Fitting an antibody to a glyoxalase-domain protein

An arginine on a short helix marks this site, which also takes in a largely hydrophobic strand, a proline-rich loop and a helix bearing an aspartate and a lysine. The target is a glyoxalase/fosfomycin resistance/dioxygenase domain-containing protein from Pseudomonadota, or possibly one domain of it, and the binder is an antibody Fv.

Target: MQVQPYLFFGGRCDEALKFYGNALGARVNFLVRYRDAPPNPERPTPPEMADKVMHANFQIGDSLLMCSDGDCASGRQQAHDGYSLSLAPKTVEDGKRMFDALLADGGAVTMPFEKTFWALGFGMLRDKFGVHWMINVEDPDMKK

Starting design: VH: EVTLKESGPALVKPTQTLTLTCTFSGFSPSDRNPNVGWIRQPPGKALEWLANIYYNGTKRYNPSLKNRLTISKDTSKNQVVLTMTNMDPVDTATYYCARSYLASYPVWGQGTMVTVSS VL: DIQMTQSPSSLSASVGDRVTITCLASEDILIAVAWYQQKPGKAPKLLIYAADNLQSGVPSRFSGSGSGTDYTLTISSLQPEDFATYYCQQDYGSSITFGGGTKVEIK

Backbone model:
Amino acid sequence: MQVQPYLFFGGRCDEALKFYGNALGARVNFLVRYRDAPPNPERPTPPEMADKVMHANFQIGDSLLMCSDGDCASGRQQAHDGYSLSLAPKTVEDGKRMFDALLADGGAVTMPFEKTFWALGFGMLRDKFGVHWMINVEDPDMKK
Amino acid sequence: EVTLKESGPALVKPTQTLTLTCTFSGFSPSDRNPNVGWIRQPPGKALEWLANIYYNGTKRYNPSLKNRLTISKDTSKNQVVLTMTNMDPVDTATYYCARSYLASYPVWGQGTMVTVSS
Amino acid sequence: DIQMTQSPSSLSASVGDRVTITCLASEDILIAVAWYQQKPGKAPKLLIYAADNLQSGVPSRFSGSGSGTDYTLTISSLQPEDFATYYCQQDYGSSITFGGGTKVEIK
């Protein structure tokens, strides 16, 4: 049993999957659009949702994540408040690269990526989709 | 399991309209209103997508042919109909209907050869 | 419109050989790739969907891989019944396109 994030992108799921592929090496493992889903006579898909992502699985390192465009035809940006996704790259160089890549095209720094007393590199940001990230390059000297 | 069978004329003259019918059958609820595509293959050549129609009525057409194509579905008759106008000898091909599922075609009809000749 | 560049266009191989066929998409298609086998006079048969999922009833010697723009079909140990033409297909964009095909022949 494991907990897996499910992210809603409100019409931008294709863009997000390509962005995380480029920024983080995310690999899409499964993707189905509303037009290709099994028929559901009780909840027929509106035509305007046909090309939107009904469900996708993607992998970042060892972690499996899920996402979709949701039921909203408006395409409004989803709120991702109250949580962050934390990446633990092995090197400061990889950490800085991921931090800068996630900031691209409209992201915002919430804490600059710098050495701290607990980490060789730590930073926090909100990406262009409103998803909050932490980059934490662990300091091995903080373990006993 | 869905089965599909193409029917229509084997010979069409240039400028005429081709009408092809895909008759589908199956006994599960998902088999009664399948997503269906039409694909053609000229002799010795690659597959070419023509059109799809989905369970919710969404239609998609090959953009290079969309002004010549019309796709429709009548679930009460278990039929999908493709109409292609202004036929030309280059349209000579085997025409397949196929069930569309998960962005692929897992079930195909046997195909029907259509020759366009004067 | 998304182009699928399939290579090679033909190959000769012996029973037992490992065969690899590639398709390059003109843009990232997020694993929206299927692979088909076609024998002369027959309809195509689905082998692989969503880049790497084996269709029910297809032998395990067939496998798919790839991501982004680069996708591969592999036959791990070619059998006599595998001599056929193979096609890739994308369904990511507004249209569906097929690769040009790869004919696998007896050496």

All structures and outcomes here are computed, so statements about binding describe the quality of a predicted interface that no experiment has tested. Binder residues are marked heavy or light, all others belong to the target, and numbering is sequential along each chain. Each round is compared with the baseline, the best design so far.

Q: What follows from heavy Y54P, which puts a proline in CDR-H2?

A: Computed binding stays about level, and the starting design remains the baseline. Heavy Tyr54 rests against target Arg35, whereas the proline finds no lasting partner, and heavy Thr58 also leaves Ala50. These contacts appear dispensable in this setting.

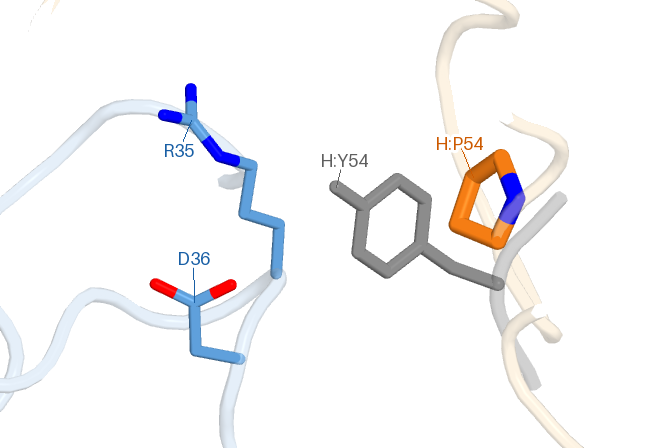
Heavy Y54P beside target Arg35 and Asp36, with the old side chain gray, the new one orange and target residues blue. The close-ups each come from a single predicted structure, whose polar contacts are dashed; a bond that most other predictions lack is treated as absent in the text.

Q: How does heavy S100D in CDR-H3 fare together with light G93N in CDR-L3?

A: The pair is about equal by the score and is not kept. Heavy Ser100 only grazes Asp36, and the aspartate puts a like charge near it. Light Asn93 brushes Arg35 as the glycine does, while light Tyr92 gains a backbone hydrogen bond to Arg33. Repulsion and gain may cancel, or both may be small.

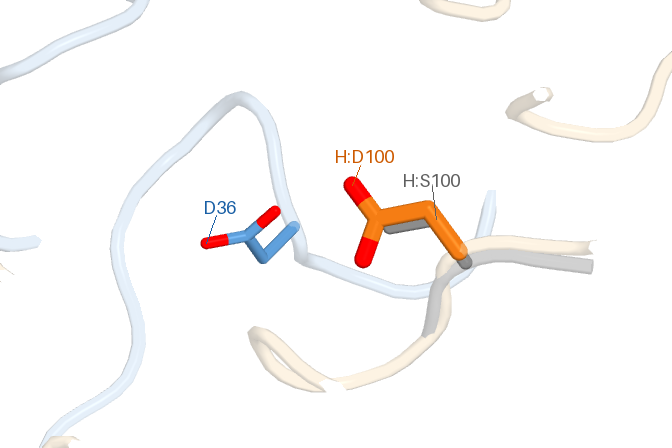
Heavy S100D next to target Asp36.

Q: What does heavy N56T do in CDR-H2?

A: This variant is expected to be a stronger binder and becomes the baseline. The asparagine hydrogen-bonds to the backbone of Thr45. Threonine instead nestles against Thr45 and Ala50, while heavy Thr58 loses its contact with Ala50. A compact, methyl-bearing side chain plausibly suits these small residues better than an amide does.

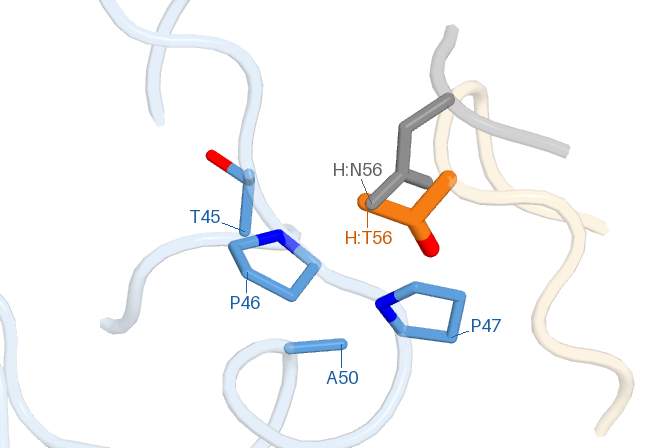
Heavy N56T among target Thr45, Pro46, Pro47 and Ala50.

Q: What happens when CDR-L1 takes both light D28E and light I31L?

A: Computed binding goes down, so both are dropped. Light Glu28 preserves the aspartate's packing and backbone hydrogen bond with Lys18. Light Ile31 lies along Val28, Asn29 and Phe30 of the target strand, but leucine misses Phe30. Isoleucine's branching may fit the strand better, though this round cannot separate the two changes.

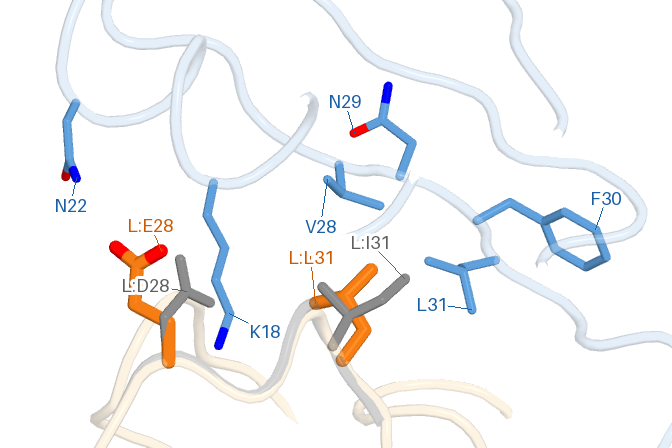
Light D28E and I31L with target Lys18, Val28, Asn29 and Phe30.

Q: How does the same loop respond to light L30R?

A: The design is less likely to bind, by the model, and the baseline stands. Light Leu30 sits against Leu17, Lys18 and Leu31, where helix meets strand, but arginine reaches only Val28. Light Glu27 and light Asp28 also lose their hold on Lys18, although heavy Tyr55 gains packing with Thr45. A long, positive side chain probably fits poorly in a greasy patch beside a lysine.

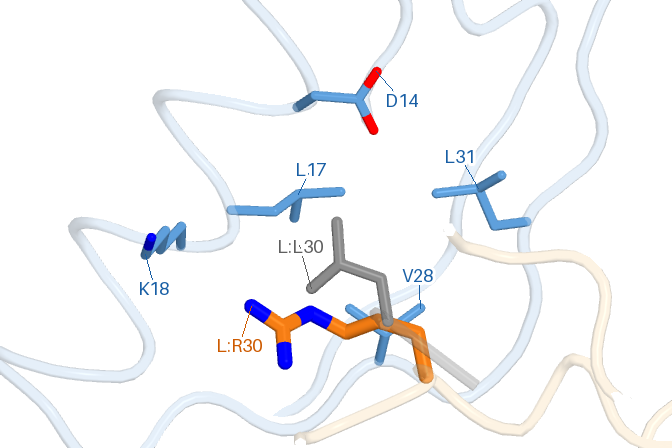
Light L30R with target Leu17, Lys18, Val28 and Leu31.

Q: What about the opposite charge there, light L30E?

A: It too is inferior by the score and is set aside. Glutamate touches Leu17 and Val28 but gives up Lys18 and Leu31, and its charge lies near Asp14. Light Tyr92 parts from Asp14, and light Asp28 stops packing against Lys18. Since both charges fare worse, this position seems to need a nonpolar residue.

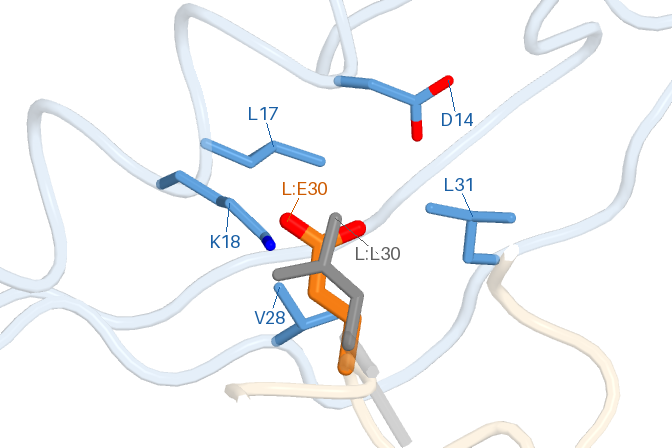
Light L30E with target Asp14, Leu17, Lys18 and Val28.

Q: What comes of heavy Y55W, a larger ring in CDR-H2?

A: Predicted binding hardly moves, and tyrosine stays. Heavy Tyr55 hydrogen-bonds to Thr45 and the Tyr34 backbone while leaning on Arg35 and Pro39. Tryptophan bonds to the backbones of Arg35 and Ala37 and covers Pro38 and Pro39, and heavy Thr56 picks up Arg35. This looks like an even exchange.

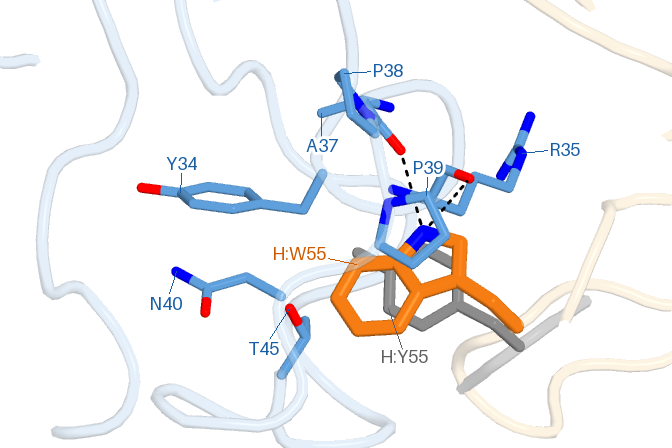
Heavy Y55W near target Tyr34, Arg35, Ala37, Pro38, Pro39 and Thr45.

Q: Where do heavy Y55S in CDR-H2 and heavy Y101R in CDR-H3 leave the design?

A: It is about as likely to bind, by the model, and neither change is carried forward. Serine retains only the Pro39 contact, and arginine finds nothing steady to replace the contact of heavy Tyr101 with Pro38. Heavy Thr56 loses Ala50, while heavy Tyr54 gains a hydrogen bond to Arg35. The contacts do not readily explain why these losses cost so little.

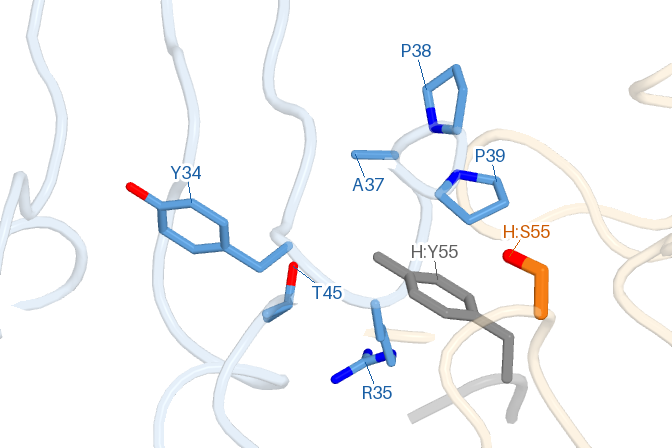
Heavy Y55S near target Tyr34, Arg35, Pro39 and Thr45.

Q: What is the effect of heavy Y54K in CDR-H2 with light D28G in CDR-L1?

A: The variant is expected to be a far weaker binder and is discarded. In the baseline, heavy Tyr54 meets Arg35 and light Asp28 holds Lys18, but the variant cannot be placed reliably on the target. Lysine might repel Arg35, as the tolerated proline would not, and glycine might loosen CDR-L1. Either or both could be responsible.

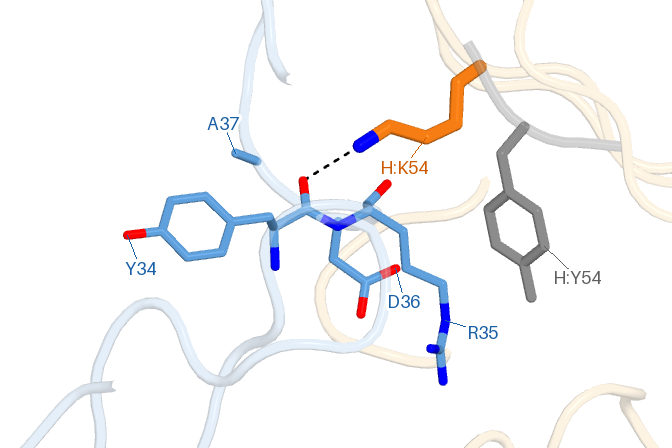
Heavy Y54K with target Tyr34, Arg35, Asp36 and Ala37.

Q: How does light Y92F, which removes a hydroxyl from CDR-L3, compare?

A: Computed binding is essentially unchanged, and the baseline keeps its tyrosine. Phenylalanine gives up the hydrogen bonds to Asp14 and Lys18 but still lies against both residues. The ring therefore seems to matter more than its hydroxyl.

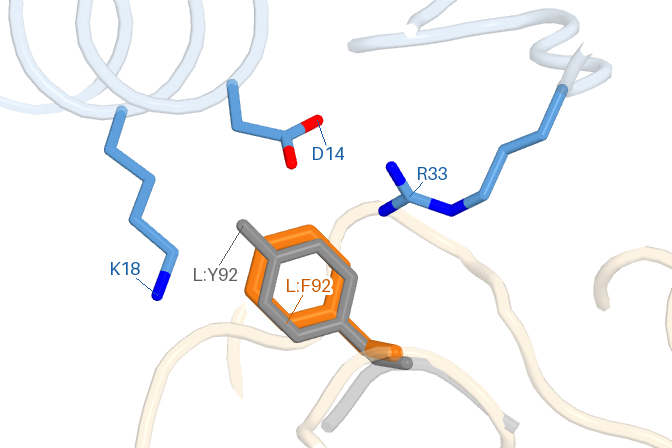
Light Y92F with target Asp14, Lys18 and Arg33.

Q: What results from pairing heavy T56S and heavy R60K in CDR-H2?

A: Computed binding goes up, and both enter the baseline. Serine only skims Thr45, Pro47 and Ala50, giving up the threonine's closer fit. Heavy Arg60 presses against the like-charged Arg35; lysine remains near that charge but stops packing there and forms a salt bridge with Asp51.

Heavy Tyr55 and heavy Thr58 gain hydrogen bonds to the backbones of Ala37 and Pro47, respectively. Light Asp91 no longer crowds the charge of Asp36, and heavy Tyr101 leaves Pro38. Better charge pairing is a plausible explanation, but neither change is tested alone.

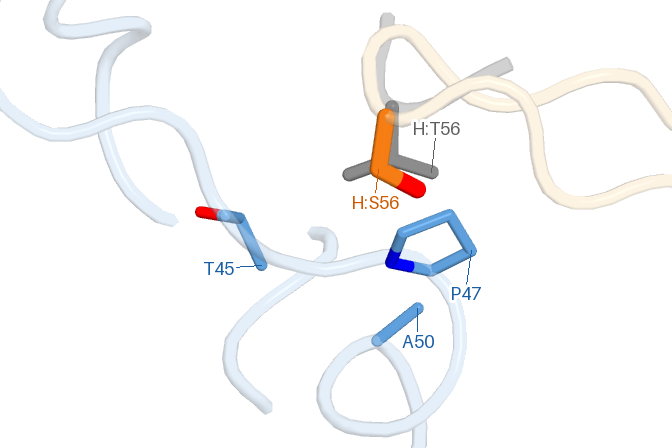
Heavy T56S with target Thr45, Pro47 and Ala50.

Q: What if heavy S56T restores the CDR-H2 threonine while light L30I alters CDR-L1?

A: The combination is superior by the score and becomes the baseline. Threonine again fits against Thr45 and Ala50. Light Ile30 keeps the leucine's current contacts with Asp14 and Lys18 and trades Leu17 and Leu31 for Val28. Heavy Tyr55 loses packing with Ala37, as does light Ile31 with Asn29. A benefit from threonine would agree with heavy N56T, but the credit cannot be divided.

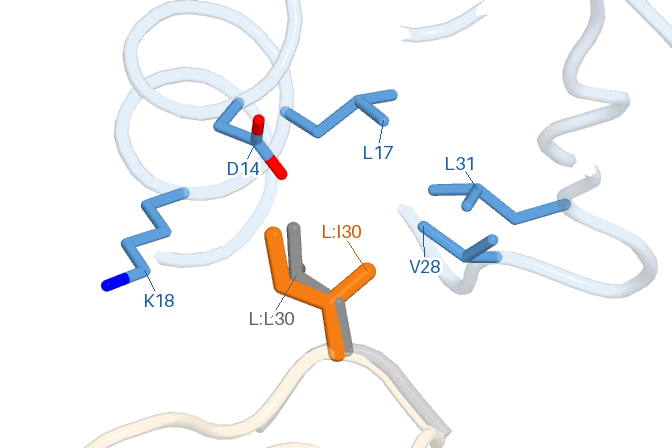
Light L30I with target Asp14, Leu17, Lys18, Val28 and Leu31.

Q: How do the adjacent CDR-L3 changes light D91F and light Y92D turn out?

A: The design is far less likely to bind, by the model, and the baseline holds. No trustworthy arrangement of the complex emerges, so only the old contacts offer clues. Phenylalanine cannot reproduce the salt bridge from light Asp91 to Arg35. Replacing light Tyr92 removes the ring lying on Asp14 and Lys18 and may bring a negative charge near Asp14. The share of each change is unknown.

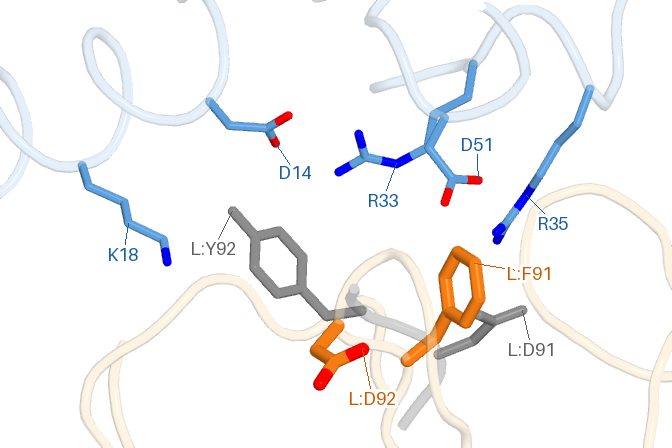
Light D91F and Y92D laid onto the earlier design's pose, with target Asp14, Lys18, Arg33, Arg35 and Asp51.

Q: What do heavy Y55R in CDR-H2 and light I30L in CDR-L1 do together?

A: The variant is expected to bind about as well and is not adopted. Arginine keeps the hydrogen bond to the Ala37 backbone but loses Tyr34, Arg35 and Pro39. Leucine regains Leu17 and Leu31 in place of Val28. Light Glu27 forms a salt bridge with Lys18, light Ile31 recovers Asn29, and heavy Leu102 stops packing against Asp36. Light-chain gains may offset heavy-chain losses.

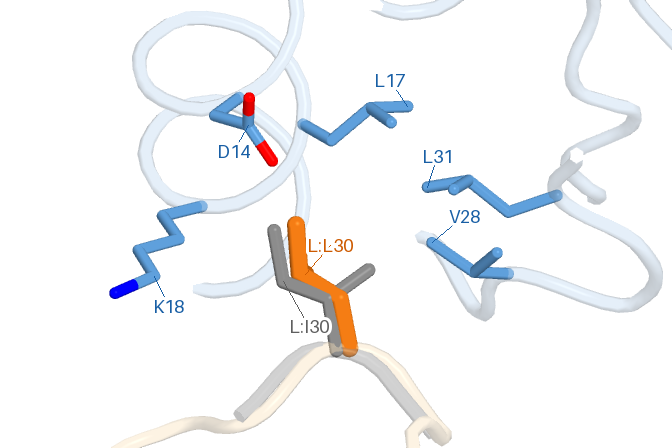
Light I30L with target Asp14, Leu17, Lys18, Val28 and Leu31.

The best design of the series carries heavy N56T, heavy R60K and light L30I. It is expected to be a far stronger binder than the start, and its interface is predicted with confidence.

Final design: VH: EVTLKESGPALVKPTQTLTLTCTFSGFSPSDRNPNVGWIRQPPGKALEWLANIYYTGTKKYNPSLKNRLTISKDTSKNQVVLTMTNMDPVDTATYYCARSYLASYPVWGQGTMVTVSS VL: DIQMTQSPSSLSASVGDRVTITCLASEDIIIAVAWYQQKPGKAPKLLIYAADNLQSGVPSRFSGSGSGTDYTLTISSLQPEDFATYYCQQDYGSSITFGGGTKVEIK

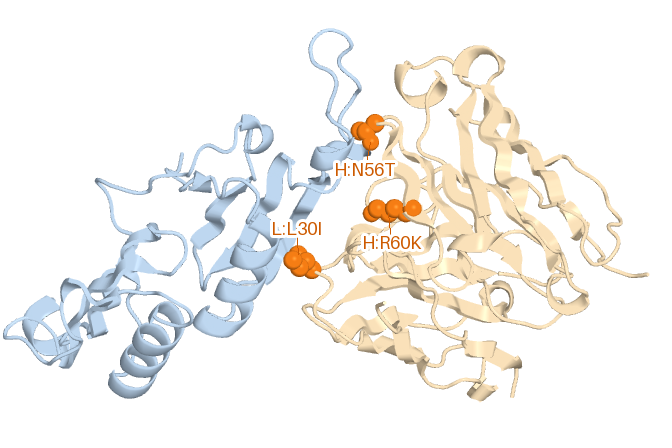
The whole final complex, with the target pale blue, the binder pale orange and side chains that differ from the start as orange spheres.

The predictions favor a binder that surrounds target Arg35, with an acid at light 91 for the salt bridge and heavy Asn35 bonding to its backbone. Heavy Tyr54 and heavy Tyr55 flank that arginine, though both tolerate some replacements. Nearby, the preferred design has threonine at heavy 56 against Thr45 and Ala50, and lysine at heavy 60 within reach of Asp51.

Across the site, the predictions favor isoleucine or leucine at light 30, isoleucine at light 31 along the strand, and an aromatic ring at light 92 over Asp14 and Lys18. They argue against either charge at light 30. They argue most strongly against two pairings: lysine at heavy 54 with glycine at light 28, and the joint loss of the acid at light 91 and the ring at light 92.